Designing a nanobody against a cyanobacterial CheW-like domain

A site made largely of beta strands poses a mixed chemical problem. Its exposed backbone offers hydrogen bonds only to a partner in the right register, while its side chains put hydrophobic and charged groups close together. That was the task for this nanobody, directed at a CheW-like domain-containing protein from Cyanophyceae. Every structure and outcome described here was computed, and none was measured.

Target sequence: MAPVTSAPESSTTQYISILLADGFRAMVPTAQLVETINVELGHIVQMPDLPPAVVGVCGWRGDVLWLVDLAYALRLPPLLAGDYGRSQCHVLRVTVNHQTFGILVAEVQHLIRGDRLELLPGPPGQIPPEVSALVAGQFRTASGETILSINLEALLDHLKSPG

Starting nanobody: QVQLQESGGGLVQPGGSLRLSCAASGLGDGNYAIGWFRQAPGKEREFVAMIAWRFGATDYADSVKGRFTISRDNGKNTVYLQMDSLKPEDTAVYYCAAGDLRNNYLDDPRYVDSWGQGTQVTVSS

Predicted structure:
């Protein structure tokens, strides 16, 4: 590992905003995104002993893709609970530490420039302390809304924890 | 190399609508934003709208929010700009533009990798 601490690359991070359950908004850095895909709910295979936030797996281009309910992981209402009128879900394929998995979202919304965000002090008030590590920061957008950025490394570690 | 070809410009009355198209080729697996800039006579090119090709996420300049809608058709490799409620101040040459999102945000013309030739939109009685 050869970090460049004295001459960092451009600090302009770009995000995609997403909608989770009950109108909850979050954002994910584009640098870790591969693509958005739609997955048929009937193609999701549930397996015993998966972490609770993992709804199952599906096939994608010959590989197995883990599907994570981010809302559930954040202690929000699970994305797939209660509304059986949909046949598909939106999935953000992400890569973290050379591992690829999918994140269920209700909607992909906007591109956001990181240099137009104001970092807000303090812990995120909408998220219980036991899962606050899954939030990389809380920000105010140019439109005045508050939005949380997701710590994808912490999410992956959360999924790999025993028990 | 990304190549872009605009079409759909023309003359329209105030309050009218127009739909621009941008046929794109050479996108490959790149993480591109594709969008529109416009340039009125004597002014610098200004950002109008963009869409992240692989993600579908959009952004708009404040001056066009609620009136313009950007969309894509992946099957036709085409981006569309639906322009409603047109005003005389929308008169400009509209350029399709593409840039790699990994390098910077497309709203700055310095980070545009590819430009189209431009199509004239004139809003006049």
């Amino acid at each position: 590992m050869a970090p460049v601490t004295s001459a960092p690359e451009s600090s302009t991070t770009q995000y995609i905003s997403i909608l989770l359950a009950d109108g909850f908004r979050a954002m994910v850095p584009t640098a870790q995104l591969v693509e958005t895909i739609n997955v048929e709910l009937g193609h999701i295979v549930q397996m015993p002993d998966l972490p609770p936030a993992v709804v199952g797996v599906c096939g994608w281009r010959g590989d197995v893709l883990w599907l994570v309910d981010l809302a559930y992981a954040l202690r929000l209402p699970p994305l797939l609970a209660g509304d059986y009128g949909r046949s598909q879900c939106h999935v953000l394929r992400v890569t973290v530490n050379h591992q690829t998995f999918g994140i269920l979202v209700a909607e992909v919304q906007h591109l956001i420039r990181g240099d137009r965000l104001e970092l807000l002090p303090g812990p995120p008030g909408q998220i219980p302390p036991e899962v606050s590590a899954l939030v990389a920061g809380q920000f105010r957008t140019a439109s005045g809304e508050t939005i949380l950025s997701i710590n994808l490394e912490a999410l992956l570690d959360h999924l790999k924890s025993p028990g | 190399q990304v190549q872009l070809q605009e079409s759909g410009g023309g003359l329209v009355q105030p309050g009218g609508s127009l739909r621009l198209s941008c046929a794109a080729s050479g996108l490959g697996d790149g993480n591109y934003a594709i969008g529109w800039f416009r340039q009125a006579p004597g002014k610098e090119r200004e950002f109008v709208a963009m869409i992240a090709w692989r993600f579908g996420a959009t952004d708009y300049a404040d001056s066009v929010k609620g009136r313009f809608t950007i969309s894509r058709d992946n099957g036709k490799n085409t981006v569309y700009l639906q322009m409603d409620s047109l005003k005389p101040e929308d008169t400009a040459v509209y350029y399709c533009a593409a840039g790699d999102l990994r390098n910077n945000y497309l709203d700055d013309p310095r980070y545009v990798d590819s430009w189209g030739q431009g199509t004239q939109v004139t809003v006049s009685s």

Numbering runs sequentially along each chain, without an antibody scheme. The starting model met the target through CDR2 and CDR3. Each trial was built on and compared with the best design so far, called the reference.

Trial 1. Y105S, in CDR3, made the modelled interface deteriorate. The tyrosine had packed against target Q14, L111 and R113 and hydrogen-bonded to the L111 backbone. With serine, no reliable pose emerged, probably because so short a side chain could not cover that surface.

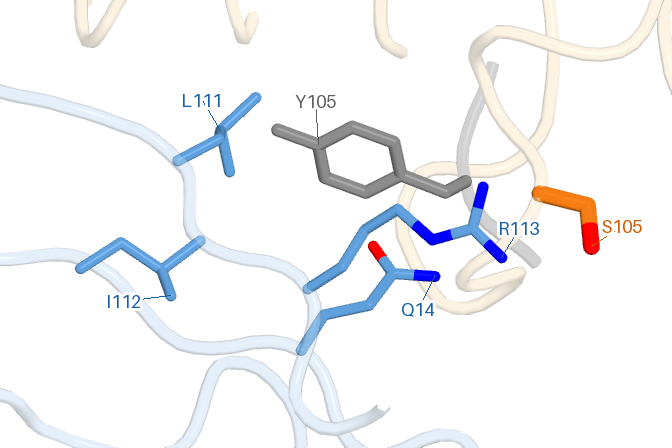
Y105S overlaid on the reference pose near target Q14, L111 and R113, with the old side chain gray, the new one orange and target residues blue. Only one of the repeated predictions is pictured each time, with dashes for its possible hydrogen bonds; only those that persist from model to model count as bonds in the text.

Trial 2. D59P, in CDR2, had a strongly negative predicted effect. The aspartate had only grazed target L111, yet the variant could not be placed with confidence. Proline may have distorted the backbone beside binder T58, which paired with a target strand.

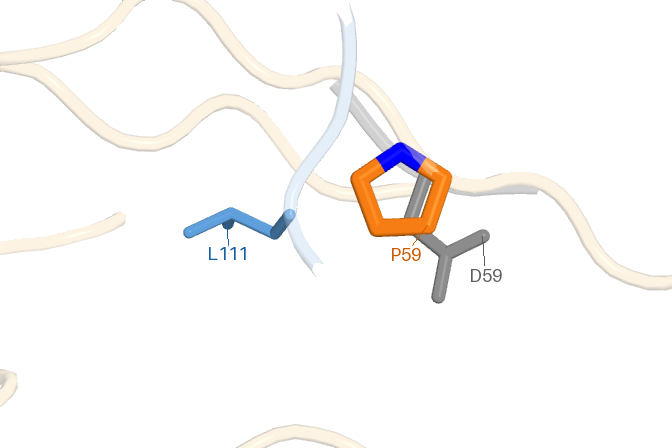
D59P overlaid on the reference pose beside target L111.

Trial 3. With Y105L and D107E together in CDR3, the modelled interface deteriorated. D107 had formed salt bridges with target R113 and R116. Glutamate kept the charge but lengthened its reach, while leucine lacked the tyrosine's ring and hydroxyl. Either could have caused the uncertain docking that followed.

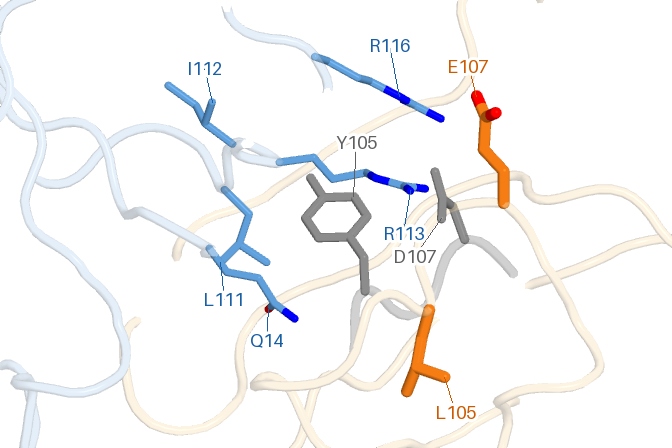
Y105L and D107E overlaid on the reference pose near target L111, R113 and R116.

Trial 4. The predicted effect of L101H plus R102L, both in CDR3, was negative. L101 had packed on target L111 and hydrogen-bonded through its backbone to Q14, whereas R102 had no persistent contact. The pose became unreliable. A polar histidine may have suited that hydrophobic contact poorly, though the pair was not separated.

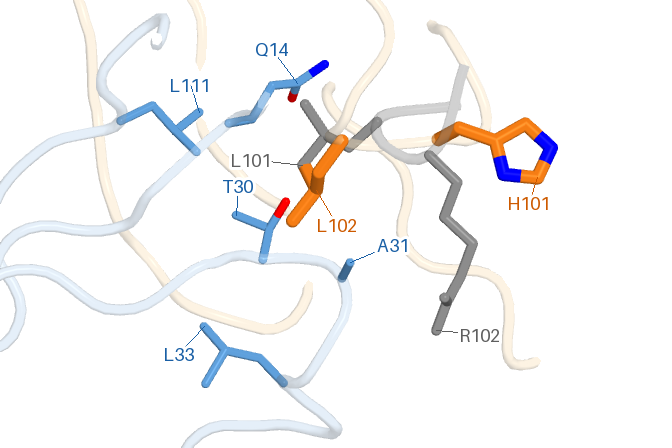
L101H and R102L overlaid on the reference pose near target Q14, T30 and L111.

Trial 5. T58A, in CDR2, caused the modelled interface to deteriorate. T58 had made backbone-to-backbone hydrogen bonds with target Q109 and L111. Alanine has the same backbone groups but gave no dependable pose, suggesting that the side chain mattered too.

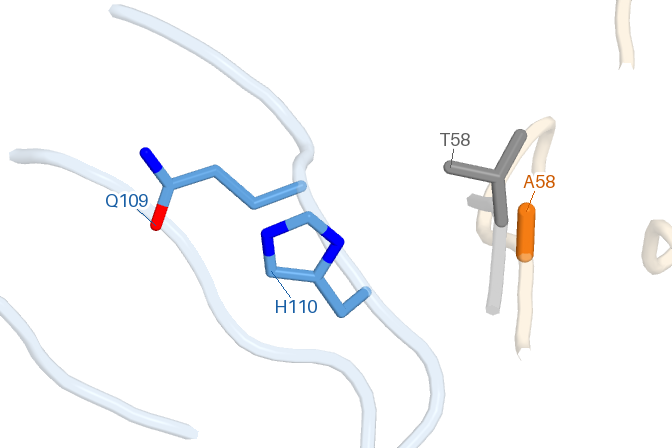
T58A beside target Q109 and H110.

Trial 6. For A52W in CDR2, the predicted effect was strongly negative. Alanine had rested directly on target L111, and tryptophan left the binding mode unresolved. The likely reason was too little room for an indole ring.

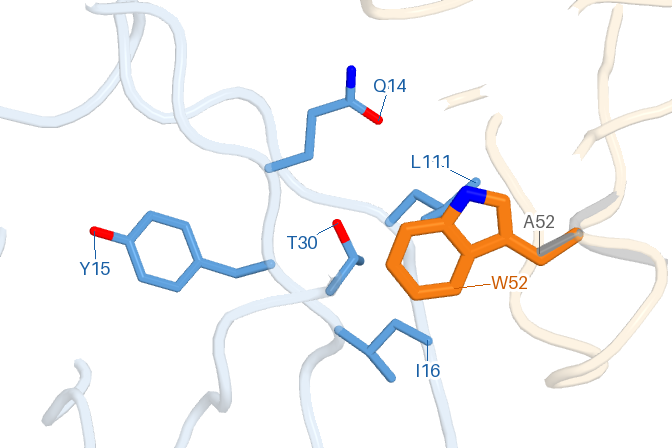
A52W overlaid on the reference pose near target Q14, I16 and L111.

Trial 7. The modelled interface deteriorated sharply with A57N, also in CDR2. The alanine methyl had nestled against target I16, H110 and L111. Asparagine yielded no convincing complex, plausibly because it brought a larger, polar group into a snug and mostly hydrophobic spot.

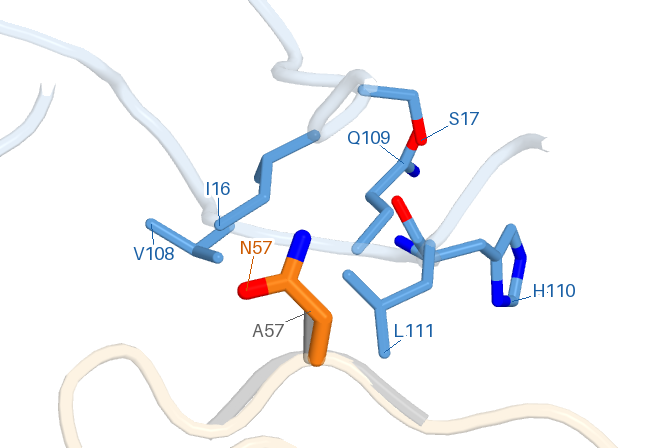
A57N overlaid on the reference pose near target I16, H110 and L111.

Trial 8. Combining T58M with Y105F had a large negative predicted effect. Neither the strand pairing at 58 nor the packing at 105 could be confirmed in a trustworthy pose. Both replacements removed a hydroxyl, including the one available to bond with the target L111 backbone, but their separate costs remained unknown.

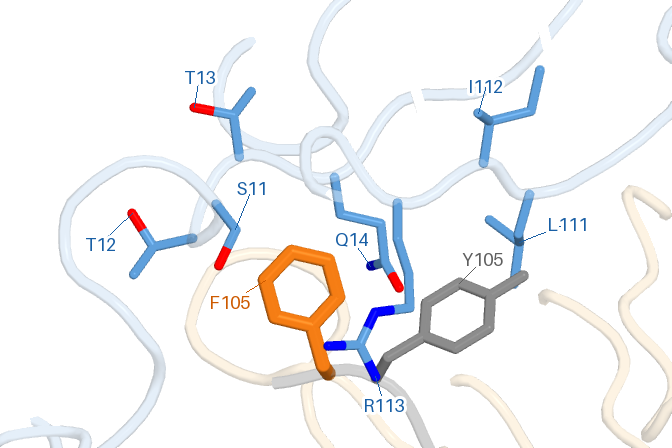
Y105F near target Q14, L111 and R113.

Trial 9. D59W made the modelled interface deteriorate severely, leaving no well-defined pose. The aspartate's marginal contact with target L111 did not explain this. Added bulk or the loss of negative charge might have been responsible.

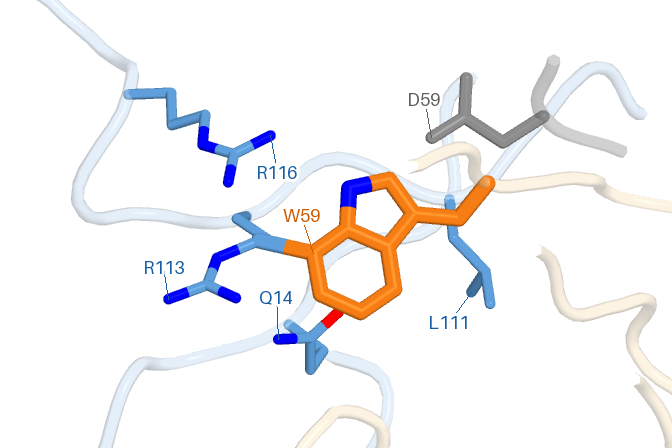
D59W near target L111, R113 and R116.

Trial 10. Y105G with R110S, both in CDR3, produced a strongly negative predicted effect. Binder R110 had no lasting target contact, while glycine removed all the side-chain packing at 105. That loss was the likelier cause of the uncertain placement, although R110S was not tested alone.

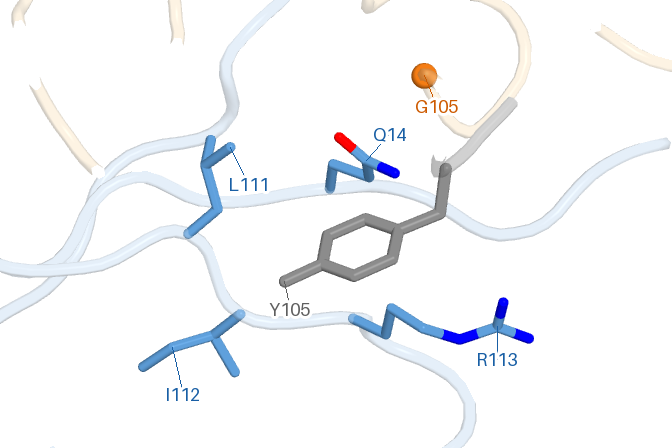
Y105G near target Q14, L111 and R113.

Trial 11. With T58D and Y105W, the modelled interface improved. D58 kept the backbone bonds to target Q109 and L111 and added a hydrogen bond to H110. W105 still packed on Q14, L111 and R113, though the bond to the L111 backbone was gone. A carboxylate can accept a hydrogen bond from histidine, and an indole offers a broad face to glutamine and arginine, so either could have helped. Both were carried into the new reference.

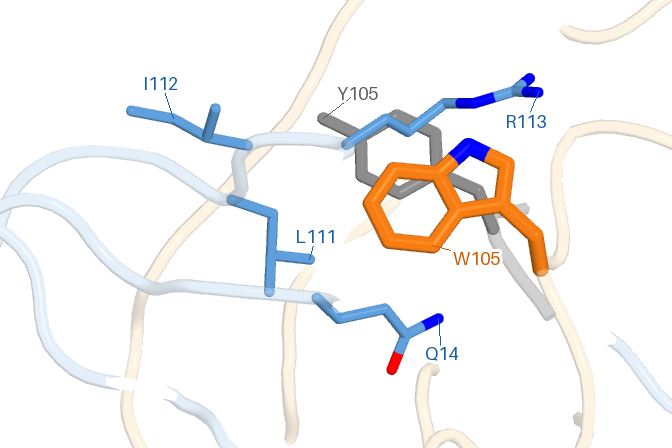
Y105W near target Q14, L111 and R113.

Trial 12. The predicted effect of F55P and G56R in CDR2 was strongly negative. In the reference, F55 packed on target T30, L33, V34 and E35 and made a backbone hydrogen bond to T36, while G56 brushed V108 and Q109. No credible pose remained. Adding proline and removing glycine may both have restricted the loop's shape.

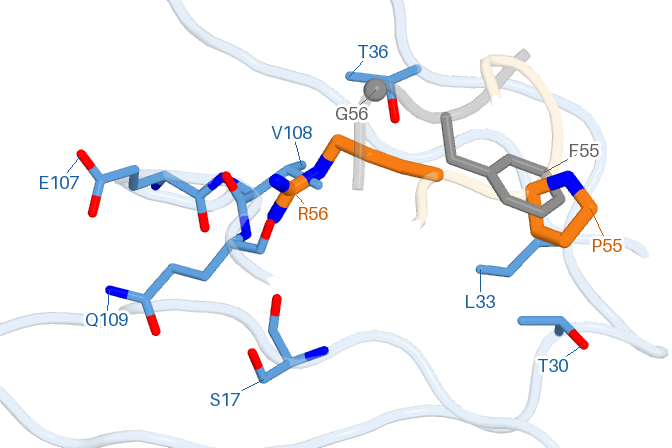
F55P and G56R overlaid on the reference pose near target L33, T36, V108 and Q109.

Trial 13. D58L led the modelled interface to deteriorate greatly. Leucine could not reproduce the side-chain hydrogen bond to target H110, and the docking became uncertain. Together with the alanine and methionine variants, this suggested a preference for a small polar side chain at 58.

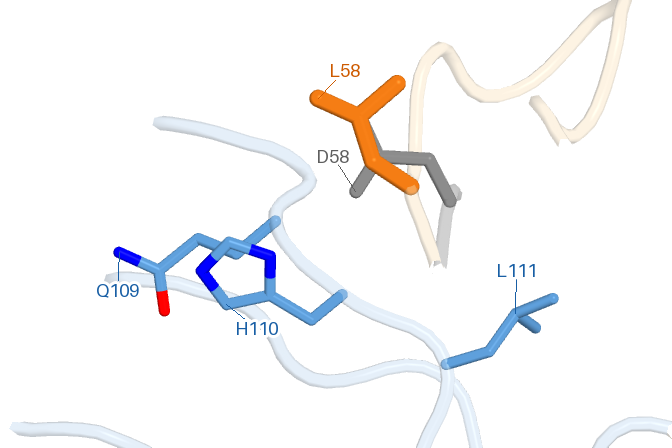
D58L beside target Q109, H110 and L111.

Trial 14. D59R paired with W105N had a large negative predicted effect. The nanobody adopted a different pose, in which R59 packed on target P121 and N105 held no regular contact. Losing the aromatic face, or reversing a charge near a site containing arginines, could have displaced it.

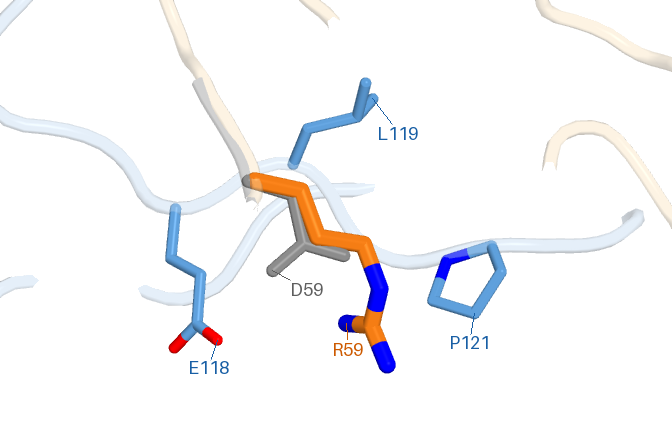
D59R near target E118, L119 and P121, with the previous binder overlaid on the new pose.

Trial 15. F55L had a positive predicted effect and became part of the reference. Leucine kept the packing on target L33 and E35 and the backbone bond to T36, but gave up T30 and V34. Binder R54 also came close to target R93, a potentially repulsive pairing. These contacts did not explain the gain, though a smaller hydrophobic residue may have seated the loop more comfortably.

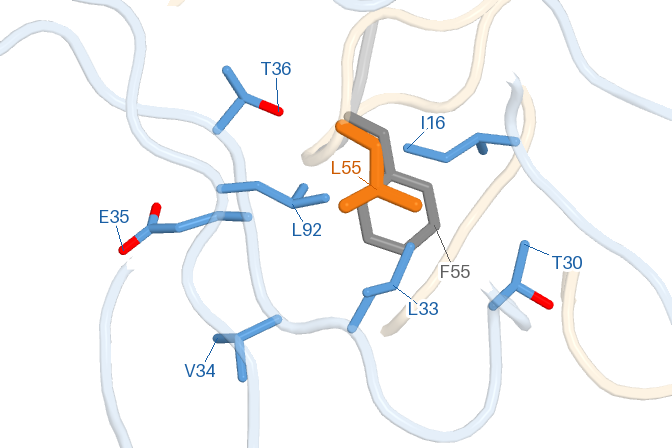
F55L near target L33, V34, E35 and T36.

Trial 16. The modelled interface deteriorated with L101G. Packing on target L111 disappeared, and the backbone hydrogen bond to Q14 gave way to a faint touch. The leucine had probably both covered hydrophobic surface and steadied CDR3.

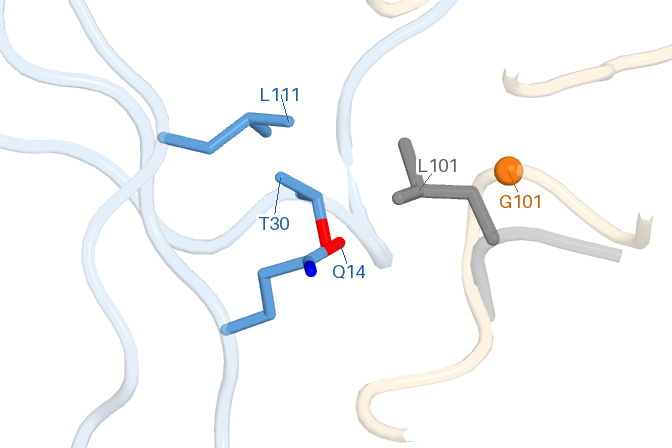
L101G near target Q14, T30 and L111.

Trial 17. R54F in CDR2 with Y111K in CDR3 had a strongly negative predicted effect. R54 had formed a salt bridge with target E35 and hydrogen bonds to the V34 and T36 backbone, while binder Y111 had packed on target A7 and P8. The variant had no secure pose. Relief from the nearby target R93 charge apparently did not offset losing the salt bridge, the tyrosine packing, or both.

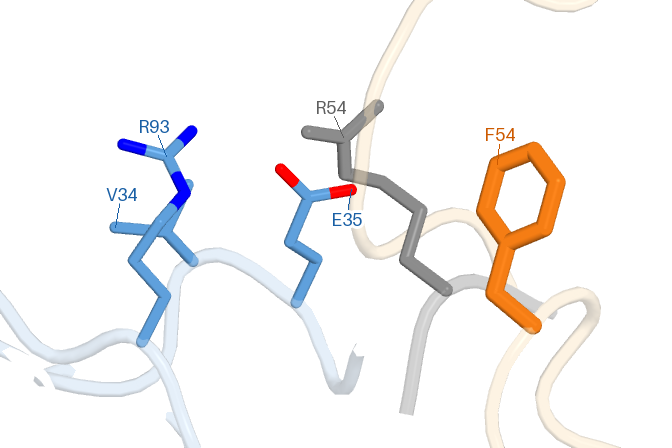
R54F near target V34, E35 and R93.

Trial 18. R110I left the modelled interface essentially unchanged. The binder's arginine had only skimmed target P8, and isoleucine made no consistent contact, as might be expected at a peripheral position. The replacement was not kept.

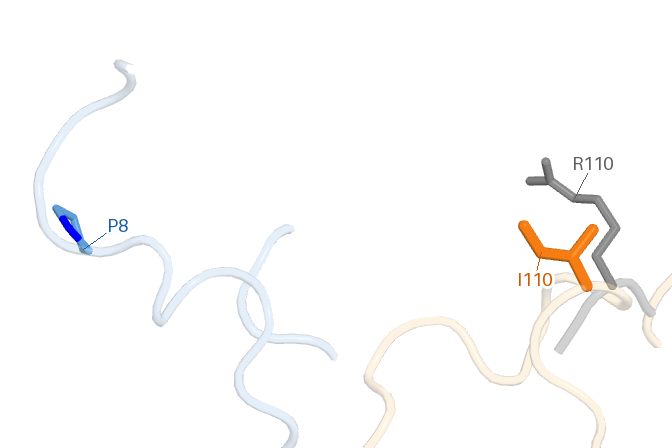
R110I beside target P8.

The best design overall came from trial 15 and carried F55L, T58D and Y105W. Its modelled interface was greatly improved over the start, although confidence in it was only moderate.

Final nanobody: QVQLQESGGGLVQPGGSLRLSCAASGLGDGNYAIGWFRQAPGKEREFVAMIAWRLGADDYADSVKGRFTISRDNGKNTVYLQMDSLKPEDTAVYYCAAGDLRNNWLDDPRYVDSWGQGTQVTVSS

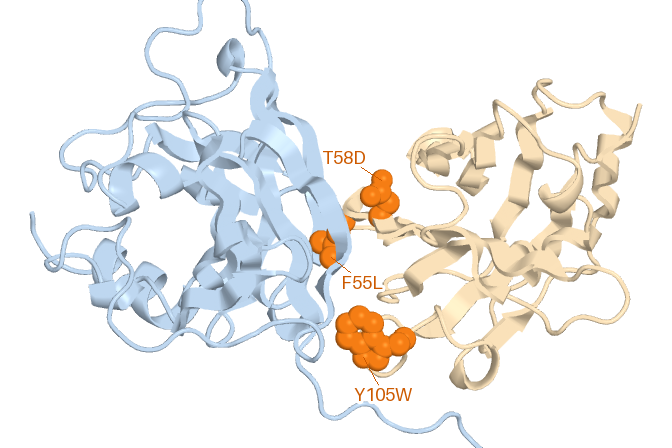
The final complex, with the target pale blue, the binder pale orange and side chains differing from the start as orange spheres.

The predictions favor a binder that pairs its backbone with the target strand at Q109 and L111 and surrounds the L111 side chain with nonpolar groups. Binder M50, A52, A57 and L101 supplied that cover, with small residues preferred at 52 and 57. Position 58 appears to need a small polar side chain, with aspartate able to bond to target H110. Position 105 suits a large aromatic, and in the final model tryptophan lay against target Q14, I112 and R113. On the other flank, leucine was favored over phenylalanine at 55, beside target L33 and E35.

The models also support keeping binder R54 opposite target E35, D107 opposite target R113 and R116, and Y111 against target A7 and P8, although none of these was changed alone. They argue against bulk at 52, a larger polar group at 57, nonpolar residues at 58, and stripping the side chain at 101 or 105. Proline in CDR2 is best avoided, as is replacing D59, which fared badly in every variant despite its minimal contact.